The target is a bacterial protein containing a chorismate mutase domain, and the sequence used here may cover that domain alone. The site is a mostly helical surface where many acidic side chains surround a few hydrophobic ones.

Target sequence: MTLVDIKEQLELVDQQIIKLLEERMHICAGQNLDADEEIEMLSLWLEEAAEKGLDDAKMEKIAKFVIAMCRGTSE

The starting design, an 80-residue minibinder: SHQTLEARKLVLRFLLVYEGLLIENIPEWKRKLVAAKAAGESRETVQAVQNKLTQLQIAFPQAKRRIARARRKIAAFEAQ

A model of the two together, with the target as the first chain:
Amino acid sequence: MTLVDIKEQLELVDQQIIKLLEERMHICAGQNLDADEEIEMLSLWLEEAAEKGLDDAKMEKIAKFVIAMCRGTSE
Amino acid sequence: SHQTLEARKLVLRFLLVYEGLLIENIPEWKRKLVAAKAAGESRETVQAVQNKLTQLQIAFPQAKRRIARARRKIAAFEAQ
């Protein structure tokens, strides 16, 4: 496994992440979640992140950006 | 391990906020349902209000179970 091979694998993973974010935005199109629904989703993100040993502060920021992105960018 | 405990506490904190919203919202949506029926709102409008109330009522016991689990995980970590 070379550094070039690692970079190519990361690019593929990043493309998958971007595609999933686009799909999330399509699901949210025309619908705004209520405050209780957003807090529920944030708690689900953080619970899964804790189970996987991911950084809690960074995952909180990522989850908030993703949720906010789907709220405010219908265009 | 230290960061794991902090992560579990963060989960619990947001779950408690969520539970608080459910406690406030369930009686509010019950009142909305009664008002919509009394006002003769469309079948579609009454159904949408009912659907939201049902969602909240299903979510509430699930939230309490998630809170209990989060508390157990914190307690287990602190017992080490």

All structures and binding outcomes here are computed predictions, and none has been measured in an assay.

At the start, the binder's first helix lays L10, V11, F14, Y18 and L21 along a strip that includes the target's I39, L42 and L46. Its second helix offers K52, R66, R69 and K73 to the target's acidic residues. Each design is made from, and compared with, the best one so far, called the parent.

What happens when the starting design takes R66V+K73H?

The pair brings a large predicted loss. In the parent, R66 hydrogen-bonds to the target's S43, rests against L44 and forms a salt bridge with E47, while binder K73 pairs with target E51. Valine is short and nonpolar, and histidine is mostly uncharged, so the second helix probably loses its hold. The variant cannot be placed reliably on the target, and the cost of each edit is unknown.

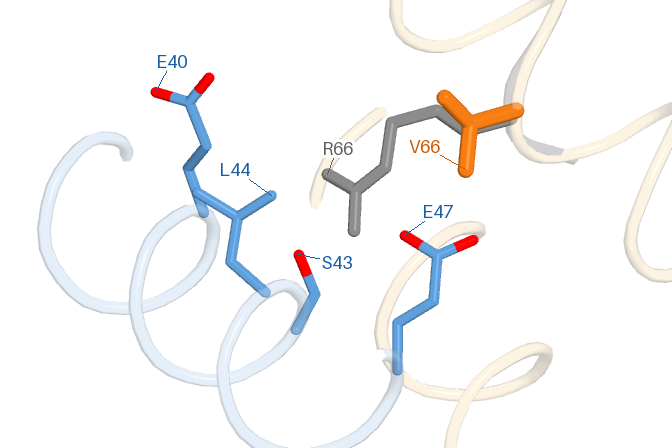
R66V overlaid on the parent's pose near target E40, S43, L44 and E47, with the old side chain gray, the new one orange and target residues blue. Dashes in these pictures mark polar contacts in a single prediction; a bond that most other predictions lack is treated as absent in the text.

How does R8E+A59K fare?

Predicted affinity is lower, so the parent stays. On the first helix, R8E reverses a charge that paired with target E51. On the second, A59K adds a lysine where alanine had no stable contact. Losing the salt bridge may matter in this parent, but without a dependable bound structure the contacts cannot settle the cause.

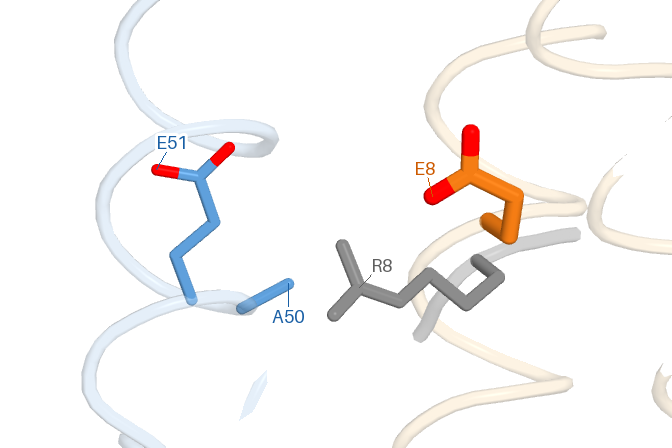
R8E beside target A50 and E51.

What does L21A do on its own?

It is predicted to diminish binding and is not kept. The binder's L21, on the first helix, lies against target D36 and I39. Alanine has too little reach to cover the same surface, which plausibly explains the loss, although the variant's position on the target is uncertain.

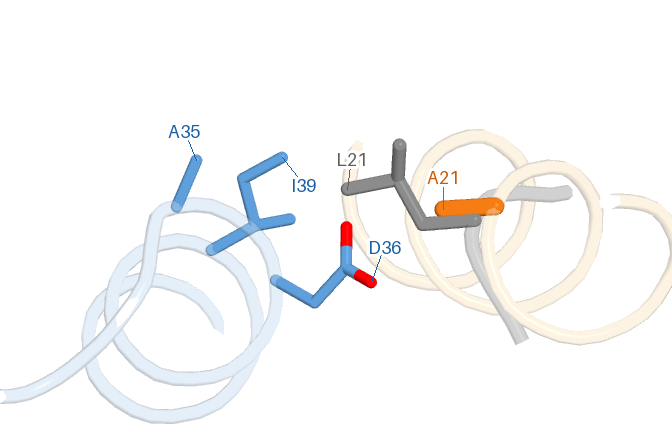
L21A with target A35, D36 and I39.

What about R8E+F14V?

This design underperforms in silico by a wide margin. It gives up the salt bridge to target E51 and also the first-helix aromatic ring that covers target L42, L46 and E60. No convincing bound arrangement emerges. Changing both contacts may be more than this parent can tolerate, but neither edit can be blamed separately.

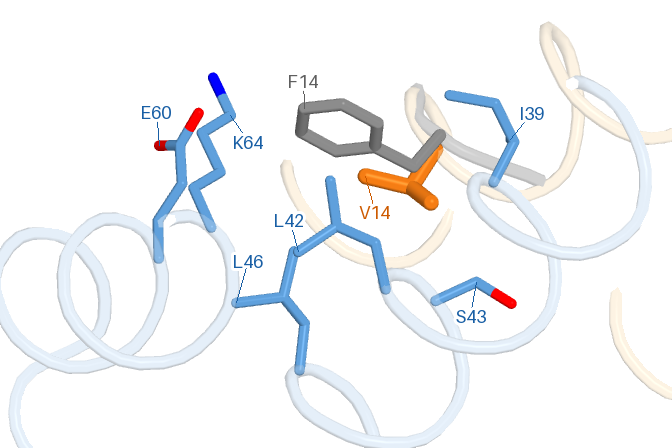
F14V overlaid on the parent's pose, with target I39, L42, S43, L46, E60 and K64.

What is the effect of L10R?

L10R gives a large predicted gain, and this design becomes the parent. The leucine, on the first helix, lay against target L46 and D56. Arginine keeps both contacts, reaches target A57 and forms salt bridges with D56 and E60. It seems to suit this spot because its hydrocarbon stem can cover a hydrophobic residue while its charged tip meets the acids alongside. The gain comes even though binder V17 loses its packing against target I39.

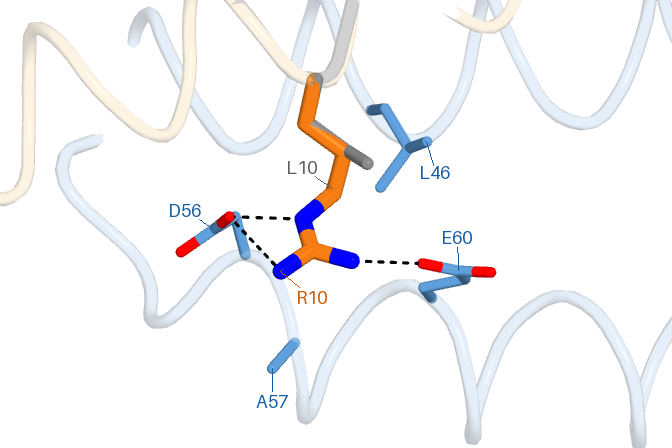
L10R among target L46, D56, A57 and E60.

How does the parent respond to Q3S+R8E?

Predicted affinity is higher, and both edits are carried forward. Q3, in the binder's N-terminal loop, had no lasting contact, whereas S3 makes a backbone-to-backbone hydrogen bond with target A50. Nearby, binder S1 and H2 gain hydrogen bonds to target E51, and H2 settles against the target's K52.

Position 8, by contrast, trades contact with target A50 and a salt bridge to E51 for a negative charge close to that same glutamate. Binder R66 also loses its bond to the backbone of target S43. The newly engaged loop may outweigh these costs, but the gain cannot be assigned to either edit alone.

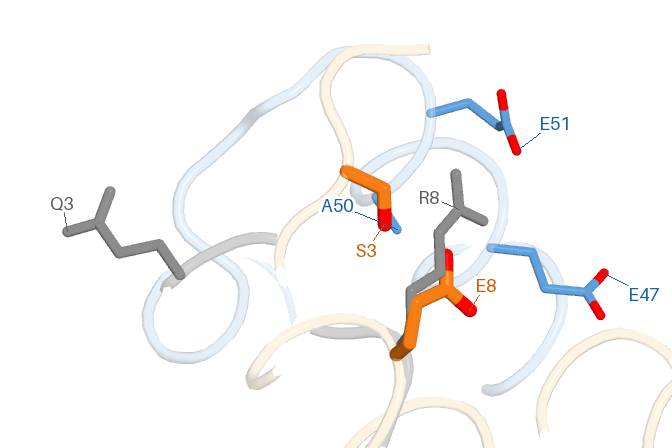
Q3S+R8E near target E47, A50 and E51.

What comes of R10P+Y18N?

The pair is expected to hurt binding greatly. Proline removes the salt bridges to target D56 and E60 and tends to disrupt a helix. Asparagine is much smaller than the tyrosine, which lay across target D36, I39 and E40 and hydrogen-bonded to E40. Either edit could undermine the first helix's fit, and the modelled binder finds no clear placement.

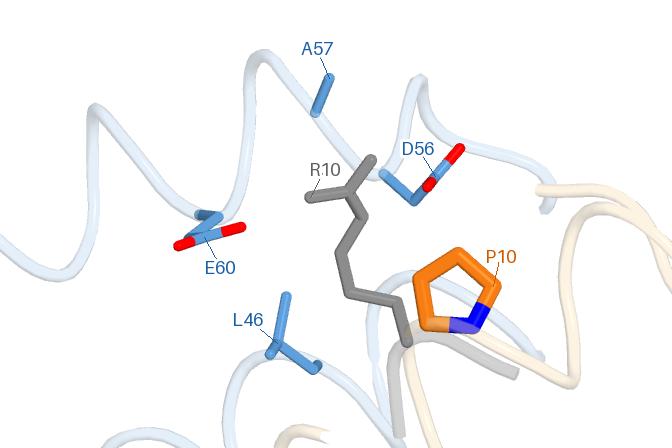
R10P overlaid on the parent's pose, with target L46, D56, A57 and E60.

Where does S1Q+F14V land?

Predicted affinity is about unchanged, and the parent is retained. Q1 only grazes target E51, to which serine made a hydrogen bond. V14 keeps the phenylalanine's contacts with target L42 and L46 and adds S43, but no longer reaches E60 or K64. Meanwhile, binder R10 comes to lie against target E60. This suggests that a smaller hydrophobic residue can serve at position 14 in this parent, perhaps because the arginine already engages that acid.

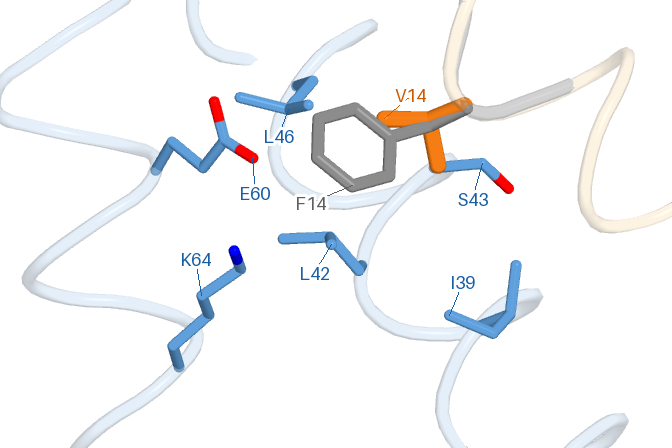
F14V with target I39, L42, S43, L46, E60 and K64.

What does R10G+R66V do?

It makes predicted affinity far lower. Each helix loses an arginine, one paired with target D56 and E60, the other with target E47. Neither replacement can form a salt bridge, and glycine also makes a helix less stable. No trustworthy complex results, which fits the loss of two anchors without showing which matters more.

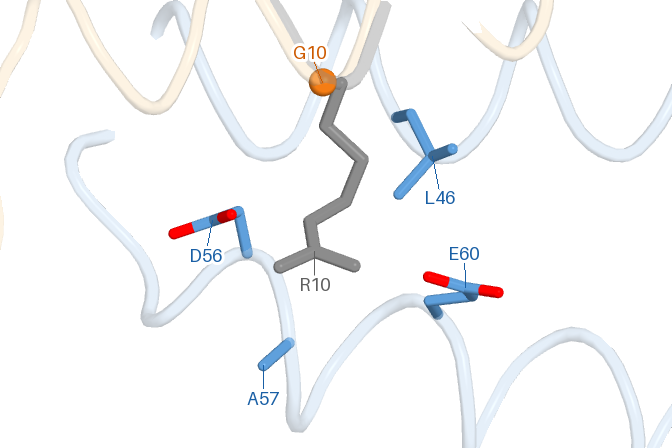
R10G overlaid on the parent's pose, beside target L46, D56, A57 and E60.

How does F14V+A59K compare with the parent?

It outperforms the parent in silico and takes its place. V14 again sits against target L42, S43 and L46. With the ring gone, binder R10 lies against target E60, and binder R13 gains a salt bridge to it. On the second helix, K59 reaches target E40 for both packing and a salt bridge, where alanine offered neither, while binder Q55 loses its hydrogen bond to target E37.

Since F14V made little difference alongside S1Q, the added lysine is a plausible contributor, though it is never tested alone. Both edits also appeared in losing pairs with R8E on the starting design, so their value seems to depend on the rest of the interface.

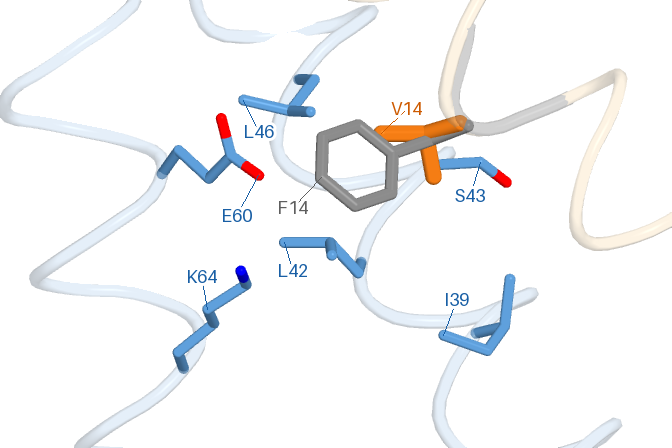
F14V among target I39, L42, S43, L46, E60 and K64.

What follows from S1N+V17E?

The design comes out roughly level in silico, so neither edit is kept. In the binder's loop, serine brushed target E51, and asparagine brushes A50 and E51. On the first helix, position 17 only skims target I39 as either valine or glutamate. Both positions appear too peripheral in this parent to matter much.

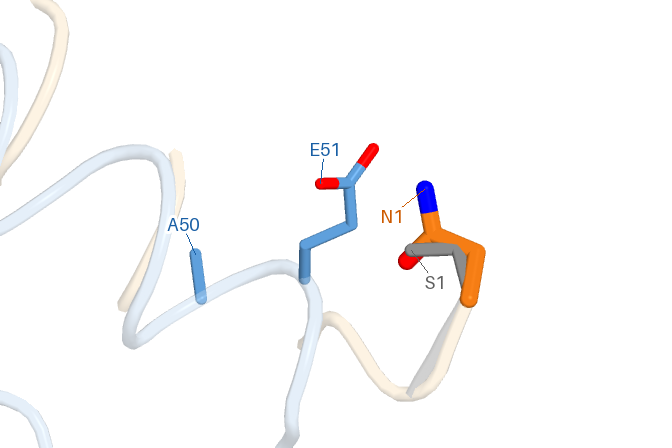
S1N near target A50 and E51.

And R10N+L15S?

These edits are predicted to diminish binding sharply. Asparagine lacks the length and charge with which R10 spans target L46, D56, A57 and E60. Serine offers less surface than L15, which rests on target S43. The first helix probably loses both charge pairing and packing, though the variant's placement is too uncertain to show new contacts.

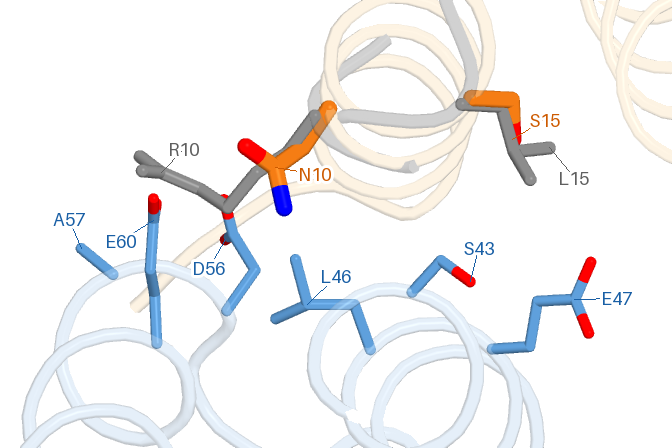
R10N+L15S overlaid on the parent's pose, with target S43, L46, E47, D56, A57 and E60.

What is the result of S3A+R66W?

It is a large predicted loss. Binder S3 bonds to target A50 through its backbone, which alanine could in principle also do. Tryptophan, however, is bulky and neutral, and cannot reproduce the salt bridge from R66 to target E47. That makes position 66 the likelier cause on chemical grounds, but the edits are not separated and there is no reliable complex to inspect.

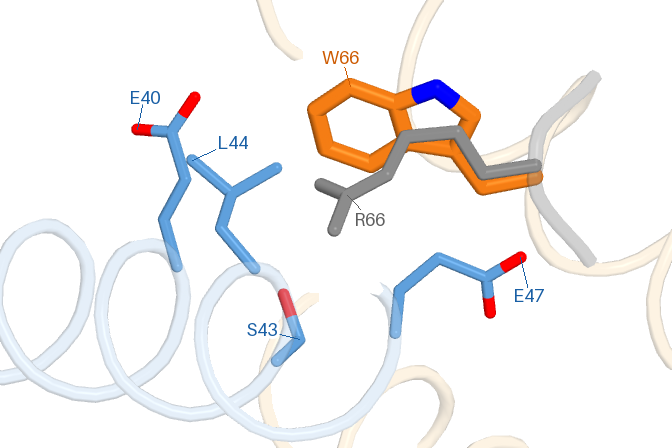
R66W beside target E40, S43, L44 and E47.

How does A7R+Y18R turn out?

It falls far below the parent in predicted affinity. The binder's small A7 fits against target A50 and D56, where arginine may be crowded. Y18R removes the ring that covers target D36, I39 and E40. With no well-defined bound structure these explanations remain inferences, but adding positive charge is evidently not enough, even against an acidic surface.

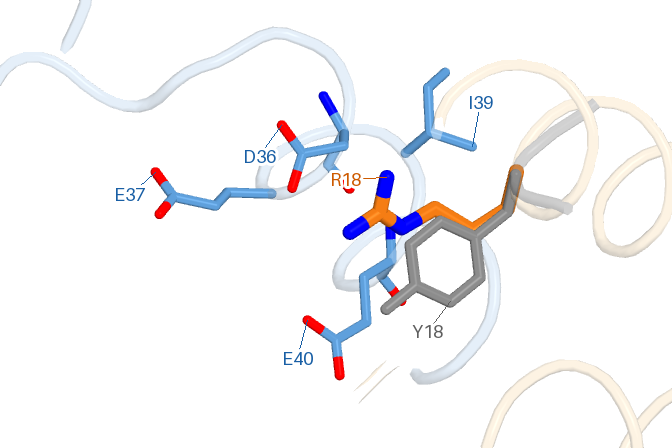
Y18R overlaid on the parent's pose, with target D36, E37, I39 and E40.

What happens with R10E+V14T?

The design underperforms the parent in silico. E10 loses the salt bridges to target D56 and E60 and puts a negative charge near E60. T14, similar in shape to valine but more polar, still touches target L42, S43 and L46, and binder S3 gains contact with target A50. The charge reversal is the more obvious liability, although the threonine may contribute.

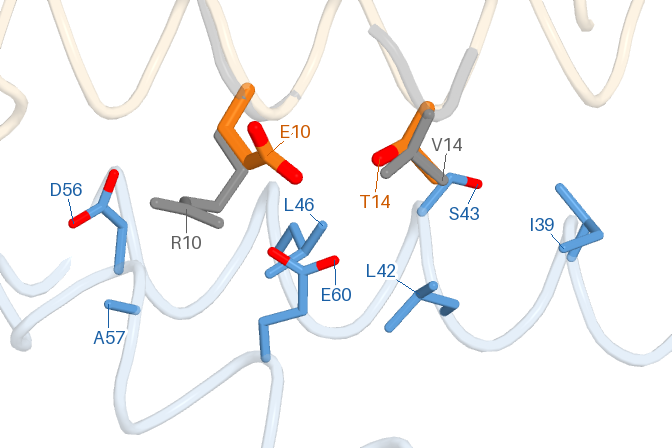
R10E+V14T with target I39, L42, S43, L46, D56, A57 and E60.

What does L22H do?

It leaves predicted binding about where it was, and the parent stands. L22, on the first helix, makes only glancing contact with target D36, and histidine makes no consistent contact at all. The position seems to lie at the edge of the interface.

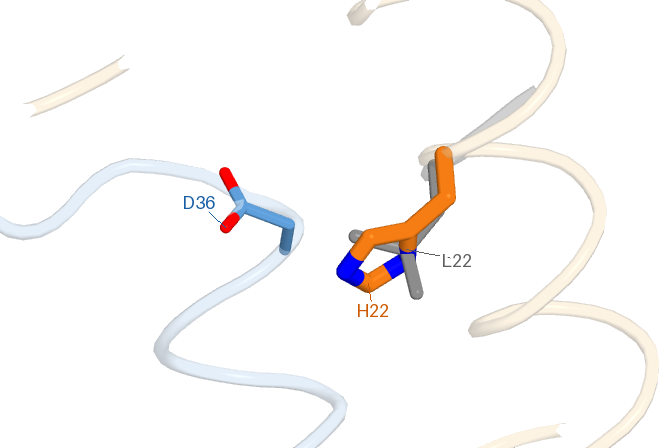
L22H near target D36.

Which design is best overall?

It is the one carrying Q3S+R8E+L10R+F14V+A59K. Its predicted affinity is far higher than that of the starting design, and its interface is modelled with confidence.

Its sequence: SHSTLEAEKRVLRVLLVYEGLLIENIPEWKRKLVAAKAAGESRETVQAVQNKLTQLQIKFPQAKRRIARARRKIAAFEAQ

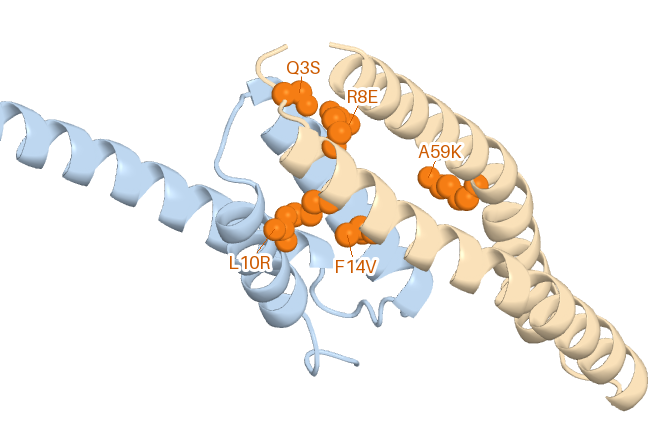
The whole final complex, with the target pale blue, the binder pale orange and side chains that differ from the start as orange spheres.

What does this target want from a binder?

The predictions favor hydrophobic cover over target I39, L42 and L46, bordered by positive side chains that reach particular acids. The clearest preference is arginine at binder position 10, which combines packing with salt bridges to target D56 and E60. Along the same helix, V11, L15, the aromatic Y18 and a full-sized leucine at 21 supply packing. Valine suffices at 14 in designs with R10, and R13 adds a bridge to target E60.

On the binder's second helix, the favored design pairs K52 with target D34, D36 and E37, K59 with target E40, and R66 with target E47. Its N-terminal loop holds target A50 and E51 through backbone hydrogen bonds, while positions 1, 17 and 22 tolerate the edits tried.

The predictions argue against trimming binder L21 to alanine or putting an acid at position 10. Every design that replaces R10, Y18 or R66 shows a predicted loss, though always with a second edit present, so the safer course is to keep both arginines and the aromatic ring.